The target was an ester cyclase from Actinomycetes.

Target sequence: MTMDSPQKAAIAQAWARAWDDGDVDALDDLLAPGFTRRTQGSKTSLSADELKKEIRATREAFPDLVTTIDEIVLDGDRVAIFWTSTGTHQAELLGIPATRRKVVTYGSNLCTLSDGKLTDERVTWDPRHLLTALGISTVRHD

Starting antibody Fv, with heavy and light chains each numbered sequentially: VH: DVQLQESGPSLVKPSQTLSLTCSVTGDSKNIGGWSWIRKFPGNRLEYMGYVLKTGSADYNPSLKSRISITRDTSKNQYYLDLNSVTTEDTATYYCANIKLSYWGQGTLVTVSA VL: DIVLTQSPATLSVTPGNSVSLSCRASQSVDPFVHWYQQKSHESPRLLIKAASQLQSGIPSRFSGSGSGTDFTLSINSVETEDFGMYFCQQNEGGVYTFGGGTKLEIK

The predicted pose of the binder on its target:
Amino acid sequence: MTMDSPQKAAIAQAWARAWDDGDVDALDDLLAPGFTRRTQGSKTSLSADELKKEIRATREAFPDLVTTIDEIVLDGDRVAIFWTSTGTHQAELLGIPATRRKVVTYGSNLCTLSDGKLTDERVTWDPRHLLTALGISTVRHD
Amino acid sequence: DVQLQESGPSLVKPSQTLSLTCSVTGDSKNIGGWSWIRKFPGNRLEYMGYVLKTGSADYNPSLKSRISITRDTSKNQYYLDLNSVTTEDTATYYCANIKLSYWGQGTLVTVSA
Amino acid sequence: DIVLTQSPATLSVTPGNSVSLSCRASQSVDPFVHWYQQKSHESPRLLIKAASQLQSGIPSRFSGSGSGTDFTLSINSVETEDFGMYFCQQNEGGVYTFGGGTKLEIK
């Protein structure tokens, strides 16, 4: 992963502090007032405070969570972040007791910058490995 | 800023229980679990097991008949008990967070008659 | 059980030169491989997580690569402070294991 601009480095640092270290207030340096996050296909969005709660909940369910930024693409006021996350399911999540299974997920976030801060984030990720690990395994039938 | 400190005896006799304490200072609110690791003479590392904030624990299968890892969150302390030790348990013992990114200084425990 | 085999056991190098340290797993552990440095009388220090991700605060002369069963730690332009032991570690499933280590020493 190459941090060939100060802006990419700042994004990567705040993201890693929040997700990897659990220091969710590091996002205050990254997120604009009124920030929203939406998962692709969902009608609901999260505020910055709701995102912080989601990070804490994720880290409780996966205490060994490791996130990696595979690539950051910066083009004008648009930012794309490609990531991989890994962890072991160790606490209740979606009503399912700890399964102790390893989970690897992949995804990307498309964000907009304004005055050096992110105003919004649209997340696309593959939930299949997580759902399988939780025992919510649905094999698609053609 | 998290600091870990192992404490306990440096000499234990065979057949006794080795009991060690890990004391944690600094901002540990974001750490979800704690591990014990040991290094034998000859530089071989062995992961012993962990305890989560919830109290749930899991152990290396080679040790699970005689190991217990517990916690006291009110004291911010984590404990290792290893029963029925032999001279082969002589090692430097480390505590660490579950992601193994923060480590204590280590404490040498010698098991000898 | 997953066995991690590190080679070479000892590597002598003149400061300024570059080296590569090998970790081979008995079965696939990708991406659950991590690298640690341990200097004499010190605790292990995490260098690389998830095969290739540099830990915060670690100099950029360290890098990790590999996939599946074969993993490499590379040190570009070794400095005198880099001498010591290097361990790989995997955390596949509930059974965590370490490699036997590579000693990096001054030539």

Every structure and effect described here came from computational prediction, not measurement.

## Candidate 1

Changing heavy tyrosine 50 to serine and heavy leucine 52 to arginine sent predicted binding far below the reference, the best design so far and initially the starting antibody. Tyr50 had hydrogen-bonded to target Gln90, while Leu52 lay against target Pro63 and Gln90. The candidate could not be placed reliably, but arginine may have suited that snug contact poorly.

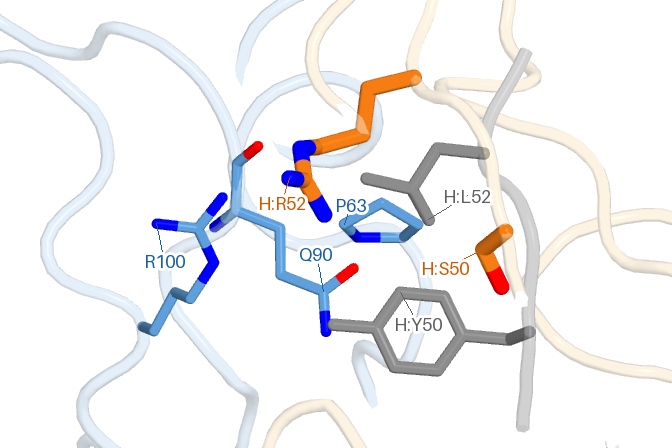
Heavy tyrosine 50 to serine and leucine 52 to arginine, with old side chains gray, new ones orange, and target Pro63, Gln90 and Arg100 blue. In every panel, a dashed line is a polar contact in that particular model; a bond that most other predictions lack is treated as absent in the text.

## Candidate 2

With heavy glycine 32 to proline and heavy leucine 52 to lysine applied, modelled binding was greatly reduced. Gly32 had only grazed target Pro63, and no dependable complex emerged after the change. Proline may have distorted the loop, though a positive charge replacing Leu52 was again a suspect.

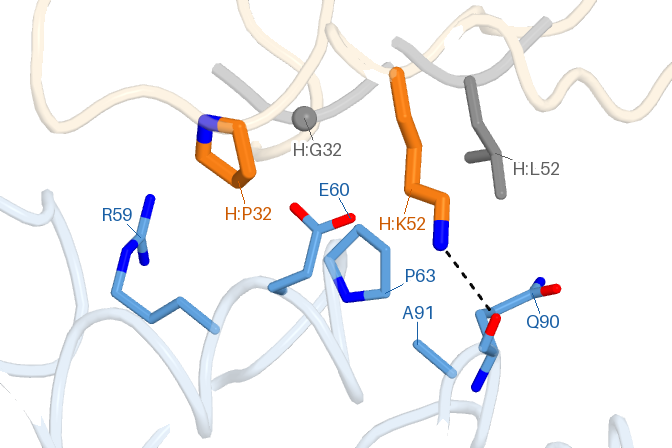
Heavy glycine 32 to proline and leucine 52 to lysine, with target Arg59, Pro63 and Gln90.

## Candidate 3

Introducing light phenylalanine 32 to glutamate and light glycine 94 to serine was expected to make little difference to binding. Glu32 kept the ring's contact with target Thr86 and added a hydrogen bond, perhaps offsetting the lost hydrophobic surface. Position 94 made no lasting contact either way, and the reference stood.

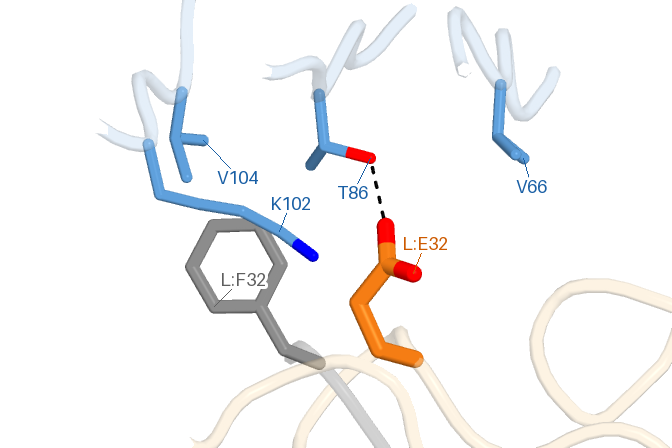
Light phenylalanine 32 to glutamate, with target Val66 and Thr86.

## Candidate 4

Prediction placed heavy asparagine 30 to tyrosine with heavy glycine 32 to phenylalanine level with the reference. Phe32 reached target Arg59, Glu60 and Pro63. Tyr30 rested on target Gly22 and Asp23 but lacked asparagine's hydrogen bonds to Gly22 and Arg59. Gain and loss may have cancelled, and neither substitution was kept.

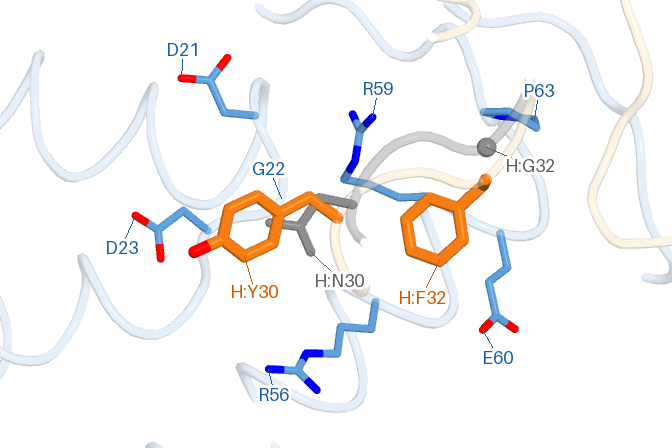
Heavy asparagine 30 to tyrosine and glycine 32 to phenylalanine, with target Gly22, Arg59 and Pro63.

## Candidate 5

Heavy asparagine 30 to serine and light glycine 93 to histidine made the antibody a looser predicted partner. Its placement was uncertain, leaving the cause open. Serine may have been too short for Asn30's hydrogen bond to the target Gly22 backbone, or the light loop may have needed Gly93, despite its lack of steady contact.

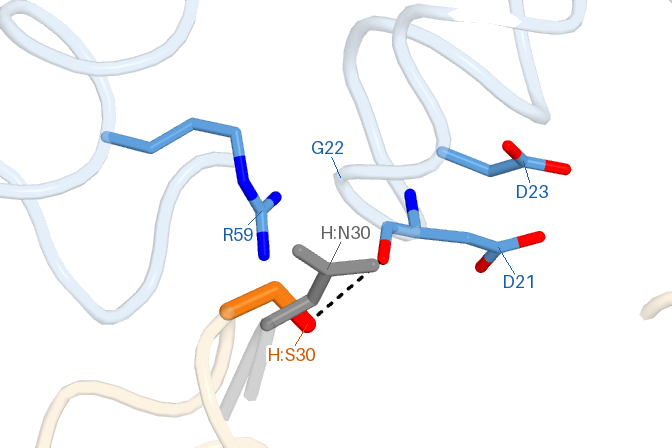
Heavy asparagine 30 to serine, with target Gly22 and Arg59.

## Candidate 6

Heavy glycine 32 to leucine and heavy alanine 57 to proline moved computed binding up. Leu32 nestled against target Arg59, Glu60 and Pro63, a surface glycine had scarcely reached. Where Ala57 had brushed target Arg100, the Pro57 backbone accepted a hydrogen bond from it. Added packing or a stiffer loop could have helped, and both substitutions entered the reference.

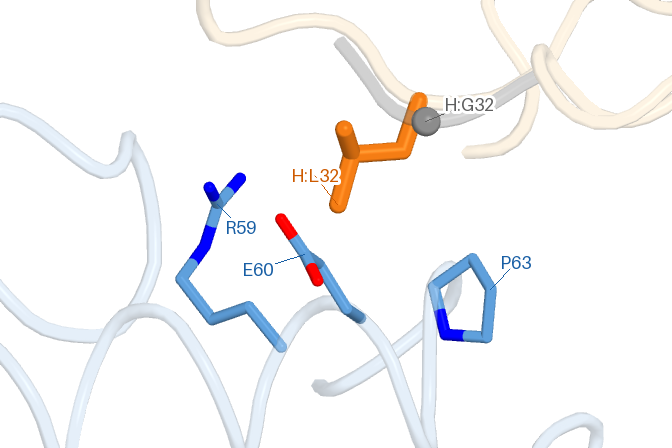
Heavy glycine 32 to leucine, with target Arg59, Glu60 and Pro63.

## Candidate 7

With light alanine 51 to threonine and light glutamate 92 to methionine, predicted binding was enhanced. Glu92 had skimmed target Thr86, Lys102 and Val104, whereas Met92 settled against Val104, plausibly a better hydrophobic match. Position 51 still made no steady contact, but light Pro31, Lys49 and Ser52 gained contacts with target Thr68, Val66 and Met1, respectively. Both substitutions were carried forward.

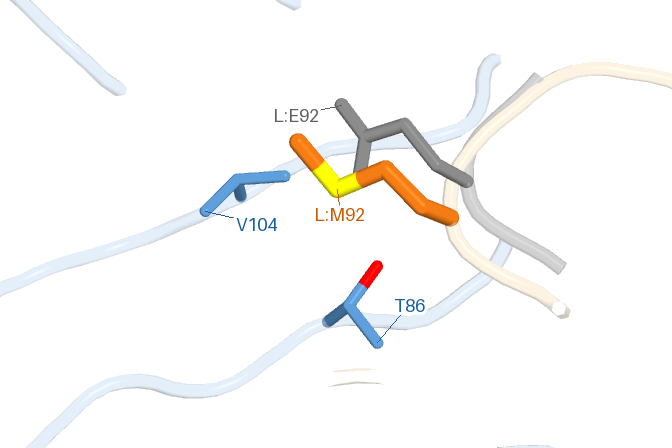
Light glutamate 92 to methionine, with target Thr86 and Val104.

## Candidate 8

Adding light proline 31 to lysine was expected to tighten binding. Proline had leaned on target Thr68, while the longer, positive lysine formed a salt bridge with target Asp70. Light Asp30 also gained a hydrogen bond to target Tyr106, so loop adjustment may have contributed. This candidate became the reference.

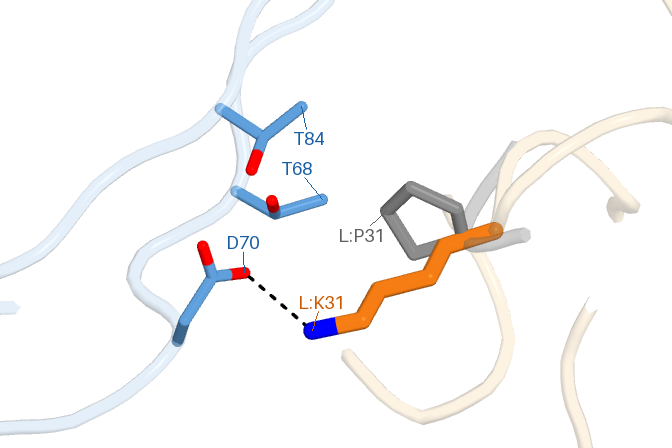
Light proline 31 to lysine, with target Thr68 and Asp70.

## Candidate 9

Heavy lysine 99 to aspartate with light asparagine 91 to glutamate ranked far below the reference in prediction. Lys99 had touched target Asp64 and hydrogen-bonded to the target backbone at Asp20 and Leu65, while Asn91's backbone bonded to target Lys102. No trustworthy arrangement emerged, but repulsion between Asp99 and the target's aspartates was a plausible cause.

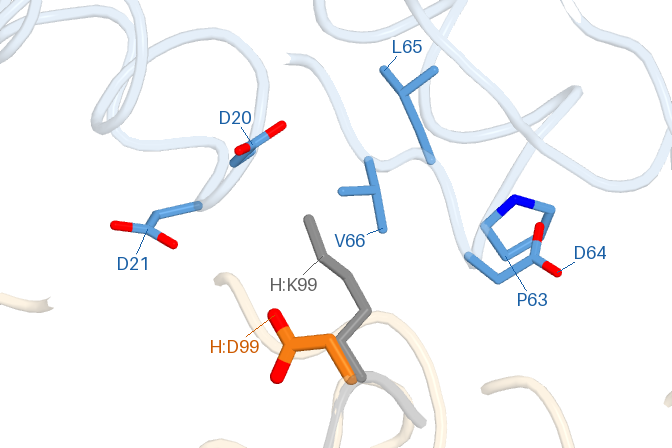
Heavy lysine 99 to aspartate, overlaid on the reference pose, with target Asp20, Asp64 and Leu65.

## Candidate 10

Light phenylalanine 32 to leucine and light methionine 92 to lysine gave the target a looser modelled partner. Phe32 had covered target Val66, Thr68, Thr84, Ser85 and Thr86; leucine retained only Val66 and Thr86. Met92 had pressed against target Thr86 and Val104, whereas charged Lys92 hardly engaged the surface. Light Lys31 also lost its salt bridge.

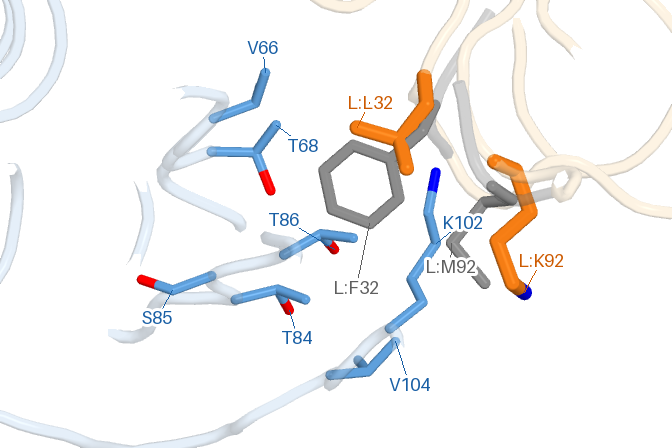
Light phenylalanine 32 to leucine and methionine 92 to lysine, with target Val66, Thr86 and Val104.

## Candidate 11

Light phenylalanine 32 to leucine and light tyrosine 96 to valine left predicted binding flat. Leu32 again covered less surface, and Val96 lost tyrosine's hydrogen bond to target Asp64. Tolerance of leucine here suggested that Lys92 had been the previous candidate's main liability. The reference was retained.

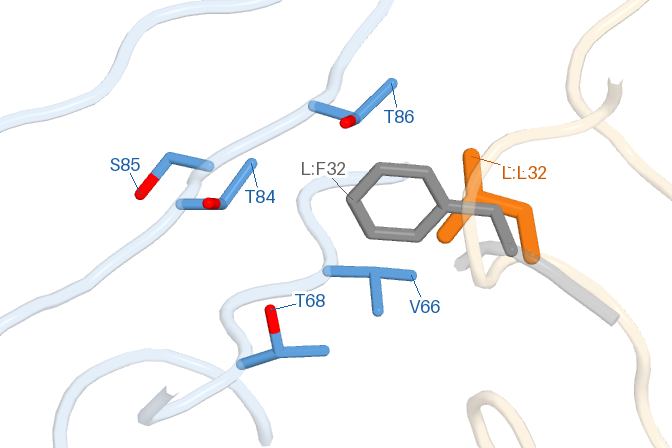
Light phenylalanine 32 to leucine, with target Val66, Thr68 and Thr86.

## Candidate 12

With heavy leucine 52 to phenylalanine applied, computed binding was sharply reduced. Both side chains lay against target Pro63 and Gln90, so the contacts did not explain the drop. Together with the arginine and lysine candidates, this lone substitution suggested that leucine's size and shape mattered beyond its hydrophobicity.

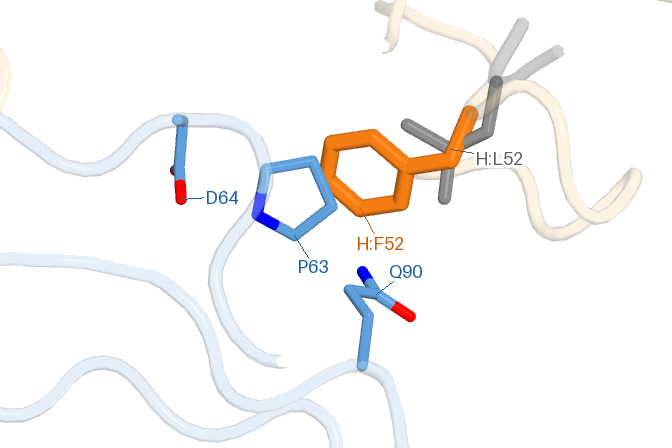
Heavy leucine 52 to phenylalanine, with target Pro63, Asp64 and Gln90.

## Candidate 13

Adding heavy tyrosine 50 to threonine and light glutamine 53 to glutamate was predicted to leave binding about the same. Thr50 lost the hydrogen bond to target Gln90, and Glu53 put a negative charge near target Asp20, which glutamine had only brushed. Neither was kept, but Tyr50's apparent dispensability further implicated heavy Arg52 in candidate 1.

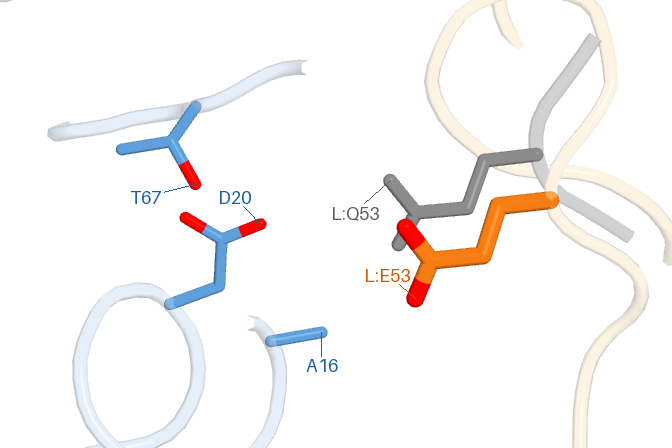
Light glutamine 53 to glutamate, with target Ala16, Asp20 and Thr67.

## Candidate 14

Modelling placed light phenylalanine 32 to tyrosine with light glycine 93 to aspartate far below the reference. Tyr32 contacted only target Val66 and Thr86, and Asp93 lost glycine's faint contact with target Lys102. Light Leu32 had been tolerated with the same footprint, so the cause may instead have been tyrosine's hydroxyl or the loss of a flexible glycine.

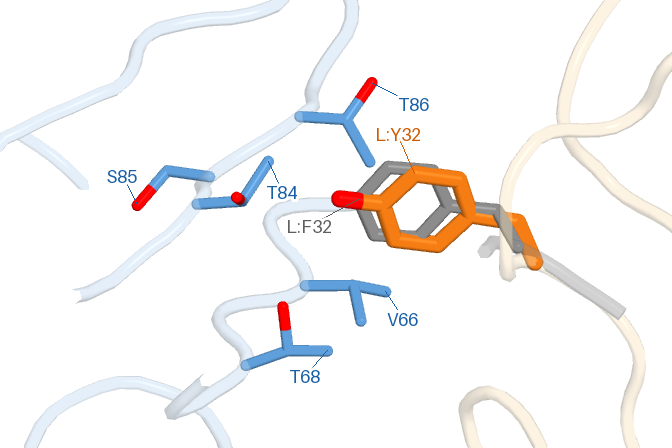
Light phenylalanine 32 to tyrosine, with target Val66, Thr68 and Thr86.

## Candidate 15

Heavy lysine 99 to asparagine and light aspartate 30 to isoleucine made the antibody a tighter predicted partner. Asn99 kept the target Asp64 contact and Leu65 backbone bond, lost the bond to target Asp20, and removed a positive charge near target Arg59. Ile30 traded a hydrogen bond to target Tyr106 for hydrophobic contact with target Val104. Either could have helped, and both were kept.

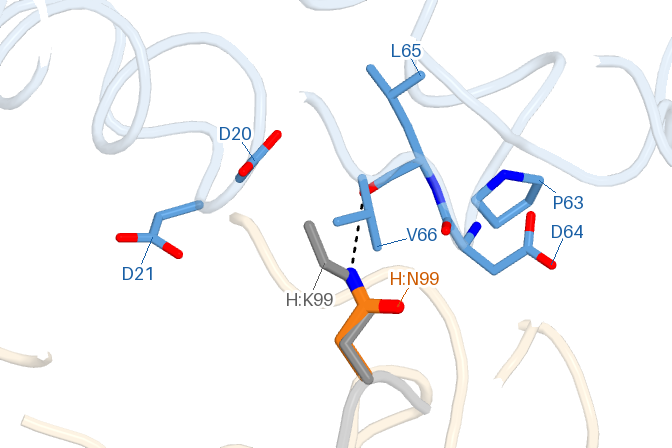
Heavy lysine 99 to asparagine, with target Asp20, Asp64 and Leu65.

## What the predictions favored

Candidate 15 was the best design, with predicted binding far above the start: VH: DVQLQESGPSLVKPSQTLSLTCSVTGDSKNILGWSWIRKFPGNRLEYMGYVLKTGSPDYNPSLKSRISITRDTSKNQYYLDLNSVTTEDTATYYCANINLSYWGQGTLVTVSA VL: DIVLTQSPATLSVTPGNSVSLSCRASQSVIKFVHWYQQKSHESPRLLIKATSQLQSGIPSRFSGSGSGTDFTLSINSVETEDFGMYFCQQNMGGVYTFGGGTKLEIK

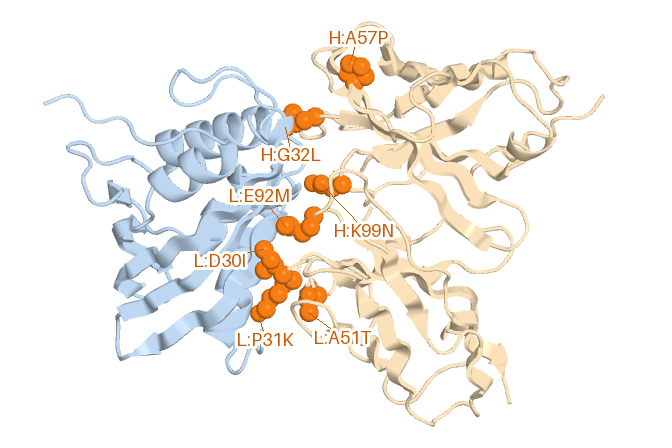
The final complex, with the target pale blue, the antibody pale orange and substituted side chains as orange spheres.

The design had acquired heavy Leu32, Pro57 and Asn99, and light Ile30, Lys31, Thr51 and Met92. Only Lys31 had been introduced alone, and its salt bridge to target Asp70 was not among the final contacts, leaving that explanation tentative.

On the heavy chain, the predictions favored leucines at 32 and 52 around target Pro63, neutral asparagines at 30 and 99 bonding to the target backbone, and Pro57 beside target Arg100. On the light chain, they favored lysine at 31 and hydrophobic Ile30, Phe32 and Met92 across the target strands bearing Val66, Thr86 and Val104. The hydrogen bonds from heavy Tyr50 and light Tyr96 appeared dispensable.

The clearest thing to avoid was a larger side chain at heavy 52. Paired substitutions also argued, less directly, against an acid at heavy 99, lysine at light 92 and replacing light Gly93.